The target is a KaiC-like domain-containing protein from Thermococcaceae.

Target sequence: MLMEISEVIGKEKISVLVEYTSDDIIGPTLFAMLNKIRETYREDALIIITDFLDTLPICRYHAELIGVRTEVIDKSAIIKVGGKINSGNVLYKIPISSYPVYKTLYEETLEKVLESVDTHRGFFVNVQIGIENLMNIFEKKELIEQIHDIGEYIVTKNKDIRDLVFINVESLRNTSIEVLSLLRTIFPVVVKLMNNGRSFVVEKSVLPSLRGSVGTIW

Starting minibinder sequence: MRSSERIREMLRAVYETIDAVLEIGISGREVARKLAKYLGDFTPEEIEEFIREMERIEREYLRRKRRR

A model of the two together, with the target as the first chain:
Amino acid sequence: MLMEISEVIGKEKISVLVEYTSDDIIGPTLFAMLNKIRETYREDALIIITDFLDTLPICRYHAELIGVRTEVIDKSAIIKVGGKINSGNVLYKIPISSYPVYKTLYEETLEKVLESVDTHRGFFVNVQIGIENLMNIFEKKELIEQIHDIGEYIVTKNKDIRDLVFINVESLRNTSIEVLSLLRTIFPVVVKLMNNGRSFVVEKSVLPSLRGSVGTIW
Amino acid sequence: MRSSERIREMLRAVYETIDAVLEIGISGREVARKLAKYLGDFTPEEIEEFIREMERIEREYLRRKRRR
């Protein structure tokens, strides 16, 4: 079944893990997906982006090199975690520290972003890019704790927040089957990029309508 | 680990993050409460002392920033 990438976030409060490898050209993929989400949902979708360790600026540069429009992030709400390069509408910057400190700062910052648009009648699209760079800083115990905390967030979030969490599965230092298996378990939908990031397949879905779906991104 | 040592560890975390807390405009009280919860077995008195110290630092920093 062919589908548009924006349909993977069609369900209220859905959380999607987007797995890719170093062979995928993620920059054009990211921006093509963001552009499609904006085209499909217009002002109903407020895009929040968490940029881990300058991954977003790198993605922007790659997208621009091949002519994919990138202006969507100039009107998004961007939270930077570490890094030095500001790209797009950066609202807040969080330093990298121990996991408990980082977690506390991030949760409060995200809450502040969500509250700043409380009168919003649509939904949020919460995009995370480069999270493996943060995960690689933490020891395995803290990494497992982080994954459990993400799982708790997914189950308990109160607002209509639809998550797109991009992760380069090849970049994880702690790629034990336990870590990857747990990560894949907590997400109701897992998408795998193919064809150097130009297409996708829905590898796992609790939603029957998404199962086995494939599509072109760019 | 003794009570005073754990409190000093938490205070160090506050000083490392205070600029972010204030620049973002999040509650220092709420950050302190969550940190105490995640970092271990603190008594209610230790948690209250940590919260008071965080609030004191936050007020002092804001007062200095306003006078500039």

All the structures and binding outcomes here come from computation, and none has been measured.

## Trial 1: V21L

V21L is likely to be detrimental to binding relative to the starting design, which remains the current lead. V21, in the binder's first helix, only grazes the target's L105. With leucine there, the binder has no reliable predicted placement on the target, so the larger side chain may fit poorly.

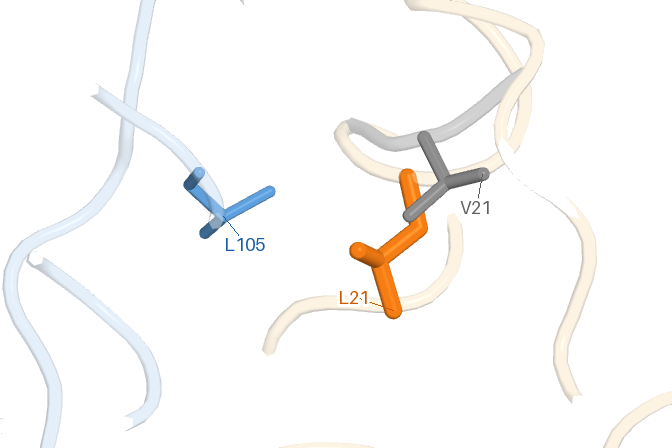
V21L beside target L105, with the old side chain in gray, the new one in orange and the target in blue. Throughout, dashed lines are the polar contacts of just the one model drawn; the text counts only contacts that most of the models share.

## Trial 2: T17H+F50L

With T17H+F50L introduced, predicted affinity falls. The binder's T17, in helix 1, rests against target V101 and L105, while its F50, in helix 3, makes no lasting contact with the target. The variant's position is uncertain, and this trial cannot separate the two mutations.

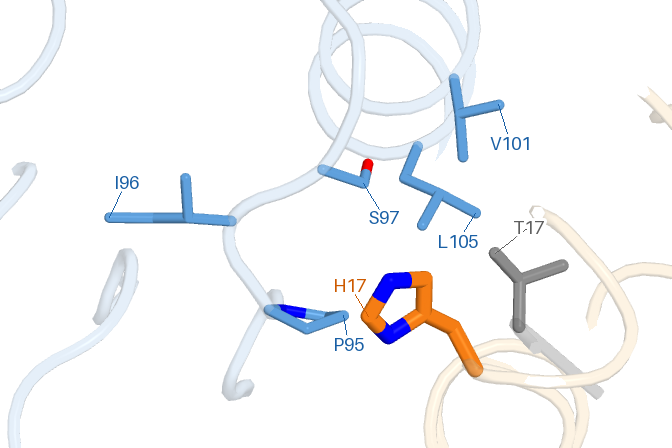
T17H with target P95, I96, S97, V101 and L105.

## Trial 3: T17H

According to the prediction, the variant with T17H alone binds worse than the current lead. It too lacks a dependable bound structure. In this background, a polar ring may be hard to fit where the small threonine meets the target's hydrophobic V101 and L105.

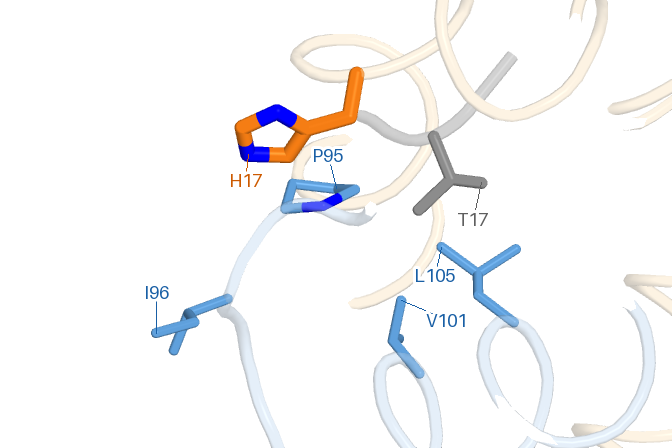
T17H near target P95, I96, V101 and L105.

## Trial 4: K34A

K34A is likely to weaken binding compared with the current lead. K34, in the binder's second helix, lies against target T104 and forms a salt bridge with E108. Alanine has neither the reach nor the charge to do the same, which may be why the variant cannot be placed confidently.

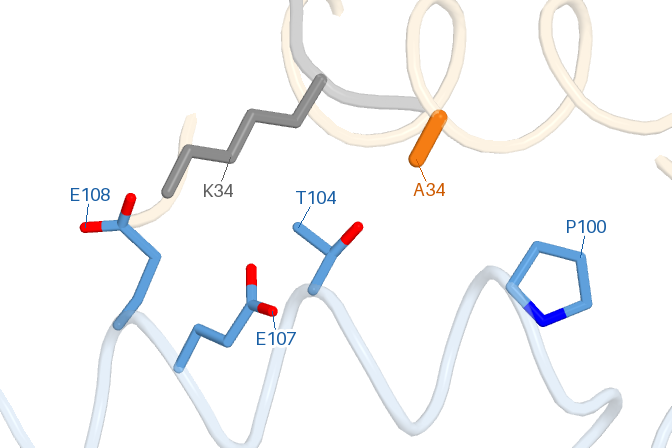
K34A with target P100, T104, E107 and E108.

## Trial 5: I24Q

Once I24Q is introduced, computed affinity drops. The binder's I24, in helix 1, nestles against target Y92 and T109. The new contacts are uncertain, but a polar amide is plausibly a poor substitute for a branched hydrocarbon beside the tyrosine ring.

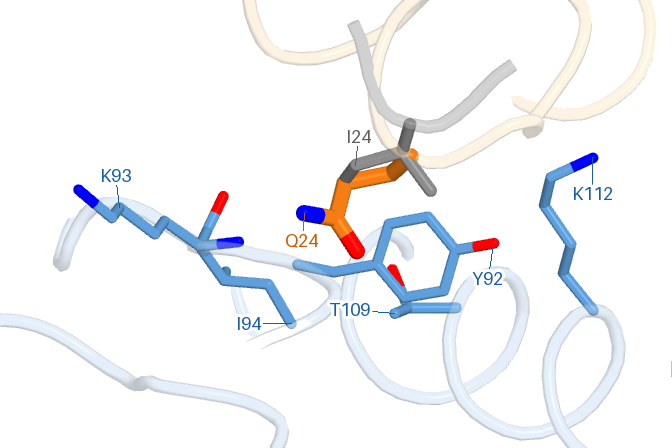
I24Q, overlaid on the earlier design's pose, with target Y92, K93, I94, T109 and K112.

## Trial 6: L35F+Y38H

The L35F+Y38H variant is predicted to bind less well than the current lead. On the binder's second helix, L35 touches target P100 and V101, and Y38 touches target P100 and K103. No convincing complex emerges for the variant. Added bulk at 35, a smaller and more polar ring at 38, or both could be responsible.

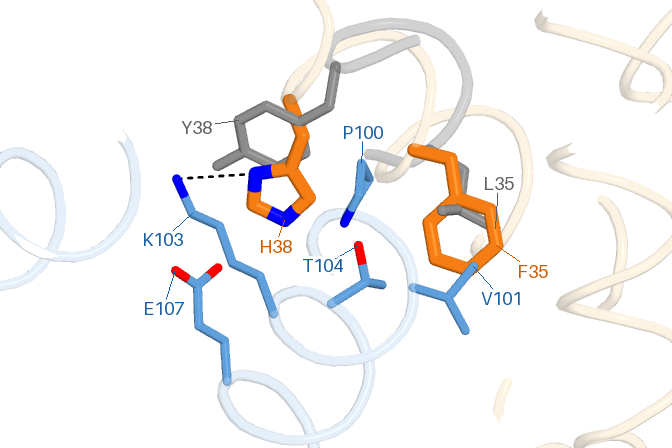
L35F+Y38H with target P100, V101, K103, T104 and E107.

## Trial 7: I26H

Relative to the current lead, I26H is expected to hurt binding. I26 sits in a binder loop and leans on target E108. Histidine might seem a reasonable partner for glutamate, but it is mostly uncharged at neutral pH and shaped very differently from isoleucine. Lost packing is a possible cause, though the variant's placement is too doubtful to tell.

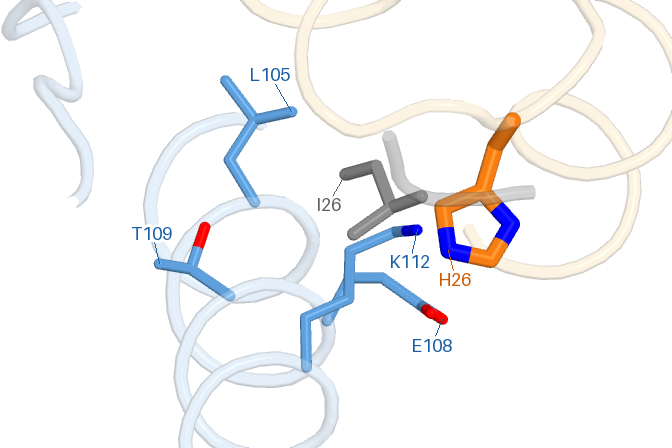
I26H among target L105, E108, T109 and K112.

## Trial 8: T17H+L22F

With T17H+L22F introduced, predicted affinity rises, and this variant becomes the current lead. Binder position 17 trades target V101 and L105 for P95, whose ring can stack against histidine. The binder also gains a contact from I24 to target E108 and a hydrogen bond from Y38 to target D149.

Position 22, also in helix 1, has no steady target contact before or after. Since T17H alone does worse, L22F makes the difference alongside it, perhaps by adjusting how the binder's helices sit. The effect of L22F on its own is unknown.

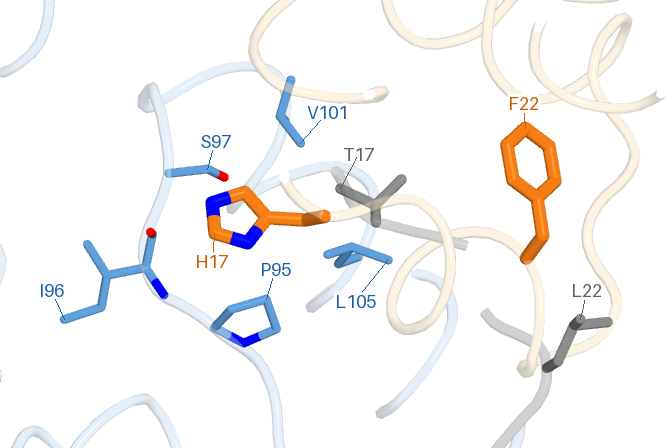
T17H+L22F with target P95, I96, S97, V101 and L105.

## Trial 9: H17E

According to the prediction, the H17E variant binds worse than the current lead. The binder loses the ring that lies against target P95, and its bound position becomes unclear. A carboxylate, which prefers water or a polar partner, probably suits the proline poorly.

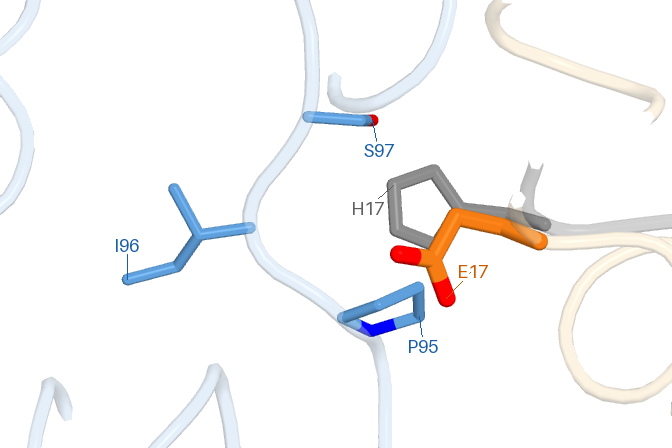
H17E beside target P95, I96 and S97.

## Trial 10: F42A

F42A is likely to be highly beneficial for binding, and it joins the current lead. Neither phenylalanine nor alanine at this binder loop position keeps in contact with the target. The gains appear elsewhere, as salt bridges from binder R6 to target E142 and from binder K37 to target D149 and E152. Removing the bulky ring may let the helices settle where these positive side chains reach the target's acidic surface.

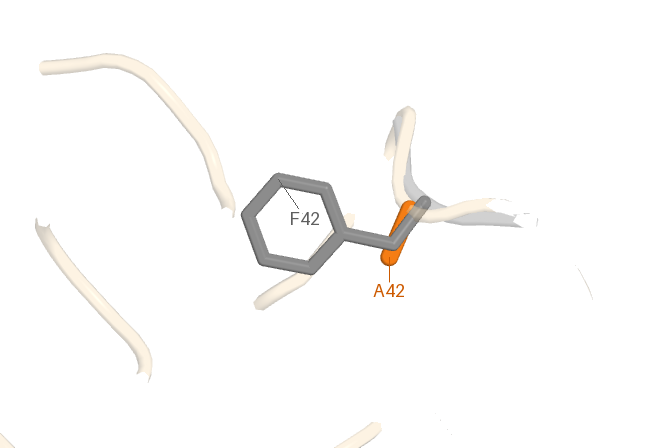
F42A, with no target residue close enough to be drawn.

## Trial 11: R6I

With R6I in place, modelled affinity falls sharply. R6, in the binder's first helix, pairs with target E142 and E145, despite the like charge of nearby K141. Isoleucine makes no lasting contact there. The salt bridges from binder K34 to target E107 and from binder K37 to target D149 and E152 also vanish. A regained contact between binder I24 and target Y92 apparently cannot make up for the lost charge pairing.

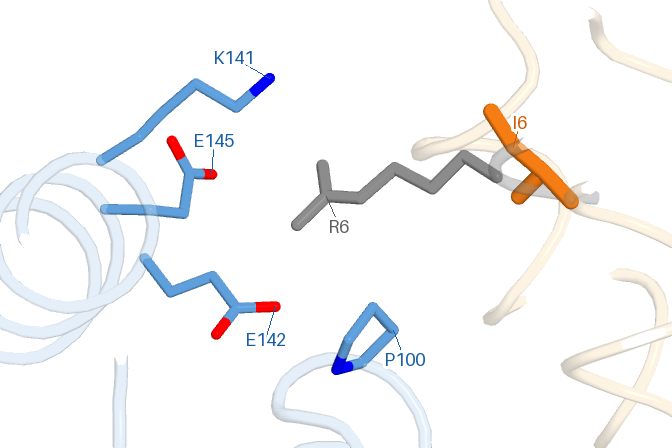
R6I with target P100, K141, E142 and E145.

## Trial 12: A13L+K34F

The prediction has the A13L+K34F variant binding far worse than the current lead. The binder's A13, in helix 1, just brushes target S97, S98 and V101. Its K34 lies along target T104 and E108 and pairs with E107. The variant has no trustworthy placement; crowding at 13 and loss of charge at 34 are both plausible causes.

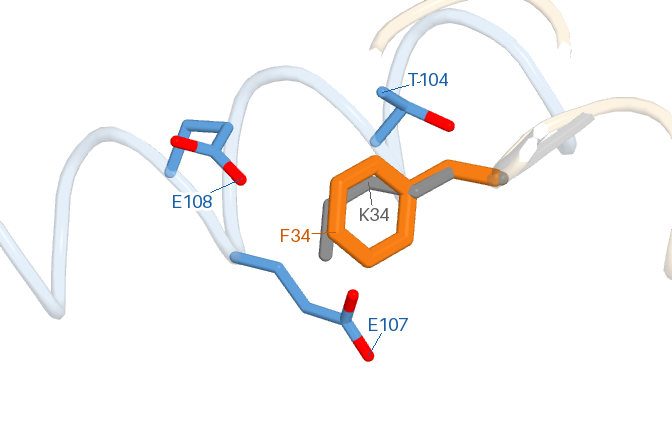
K34F, overlaid on the earlier design's pose, with target T104, E107 and E108.

## Trial 13: H17F

H17F is expected to be strongly detrimental to binding relative to the current lead. Phenylalanine keeps the contact with target P95 and adds S97, yet binder R6 loses its salt bridge to target E142, and binder K34 loses its bridge to target E107. The larger, nonpolar ring may shift the binder enough to disturb distant charge pairs.

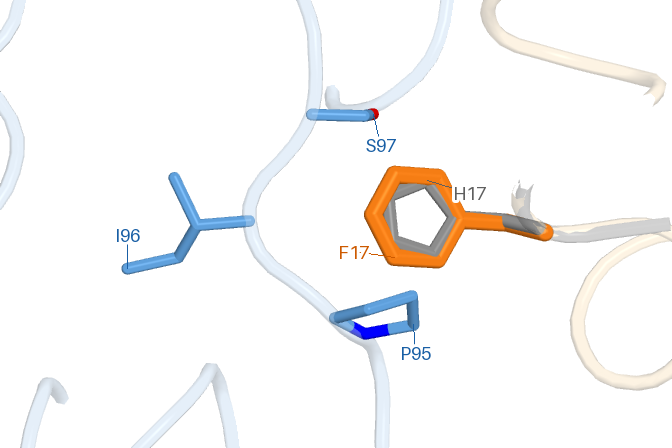
H17F beside target P95, I96 and S97.

## Trial 14: K37R+Y38F

With K37R+Y38F introduced, predicted affinity drops steeply. In the binder's second helix, K37 pairs with target D149 and E152, whereas arginine turns to E107 and comes close to the positive K103. Phenylalanine at binder position 38 still meets target Y99 and P100, but exchanges E145 and D149 for K103 and lacks the hydroxyl that bonds to D149. Binder R6 loses its salt bridges too. Both swaps look conservative, and either could be what loosens the hold on the acidic patch.

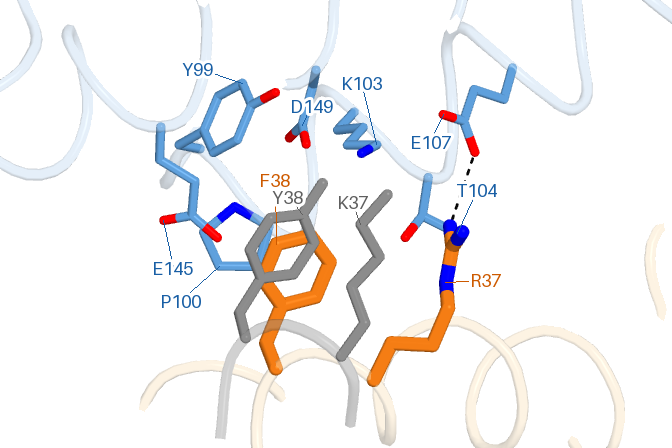
K37R+Y38F with target Y99, P100, K103, E107, E145 and D149.

## Trial 15: R6L+L35I

According to the prediction, the R6L+L35I variant binds much worse than the current lead. Leucine at binder position 6 gives up the salt bridges to target E142 and E145 and finds no replacement. Isoleucine at 35 keeps target P100 but loses V101. The resemblance to R6I suggests that the missing arginine matters, although neither mutation is isolated here.

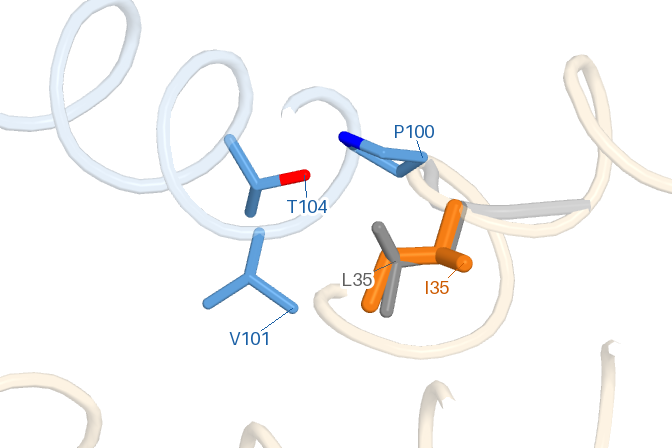
L35I with target P100, V101 and T104.

## Trial 16: A13I+K34Y

A13I+K34Y is likely to weaken binding greatly compared with the current lead. A branched side chain replaces the binder alanine that skims target S97, S98 and V101, and a neutral ring replaces the lysine paired with target E107. The predicted complex is unreliable, so as with A13L+K34F, the cost could come from bulk, lost charge or both.

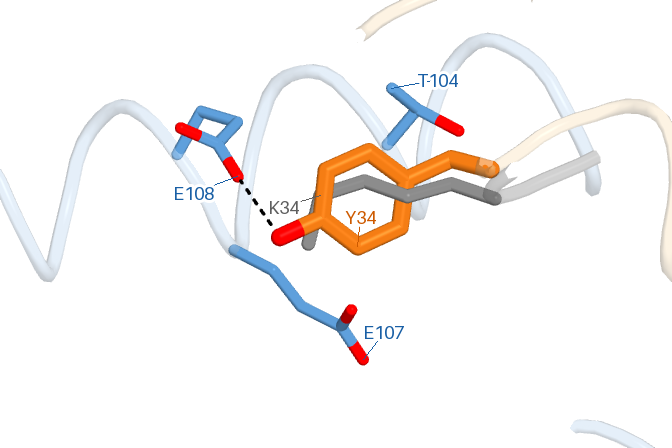
K34Y near target T104, E107 and E108.

## Trial 17: L35A

With L35A introduced, computed affinity rises, and the mutation is carried into the current lead. Leucine in the binder's second helix presses on target P100 and V101, while alanine only lightly meets P100 and T104. On the first helix, R6 gains a contact with target P100 and E9 with target S98, though E9 also nears the like-charged E142. Binder I24 leaves target E108, and binder K34 loses its bridge to target E107. The smaller side chain may let helix 1 settle closer, outweighing those losses.

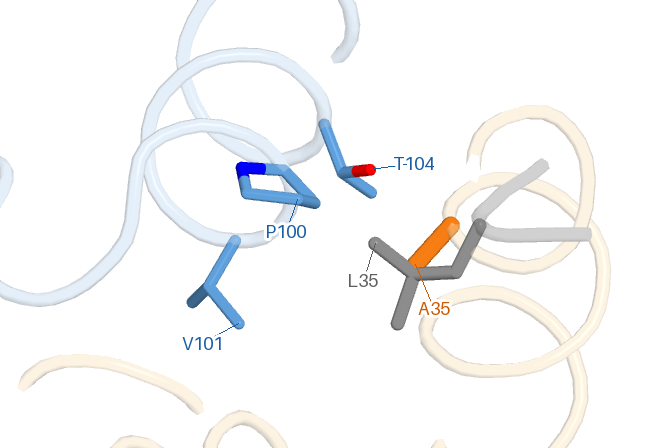
L35A with target P100, V101 and T104.

## What this target wants from a binder

The best design in the series carries T17H+L22F+L35A+F42A and is predicted to bind far better than the start, with a confidently modelled interface.

Final sequence: MRSSERIREMLRAVYEHIDAVFEIGISGREVARKAAKYLGDATPEEIEEFIREMERIEREYLRRKRRR

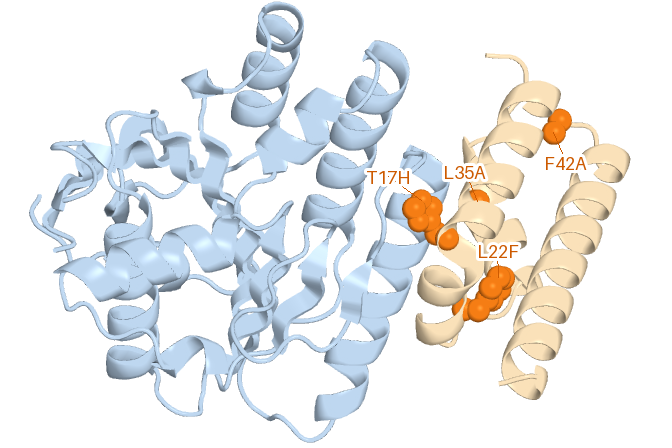
The whole final complex, with the target in pale blue, the binder in pale orange and side chains that differ from the start as orange spheres.

The predictions favor positive and hydrogen-bonding side chains facing the target's acidic residues. On the binder, that means arginine at 6 for target E142 and E145, lysine at 37 for D149 and E152, and lysine at 34 for E107 or E108. Tyrosine at binder position 38 offers a ring to target Y99 and P100 and a hydroxyl to D149.

They also favor moderately sized hydrophobic side chains along the rest of the interface. Binder M10 and V14 cover target V101, binder V21 and I24 meet target L105, and binder I26 rests on target E108. The target's P95 is met by binder A20 and H17, with the histidine favored only in the company of F22. Alanine is preferred at binder positions 35 and 42, where less bulk seems to allow better contacts elsewhere.

The changes to avoid, on these predictions, are removing the binder's positive charge at 6 or 34, putting polar residues at 24 or 26, enlarging V21 to leucine, and replacing H17 with glutamate or phenylalanine. Bulky replacements at 13 and 34 together are also disfavored, as is the seemingly mild K37R+Y38F.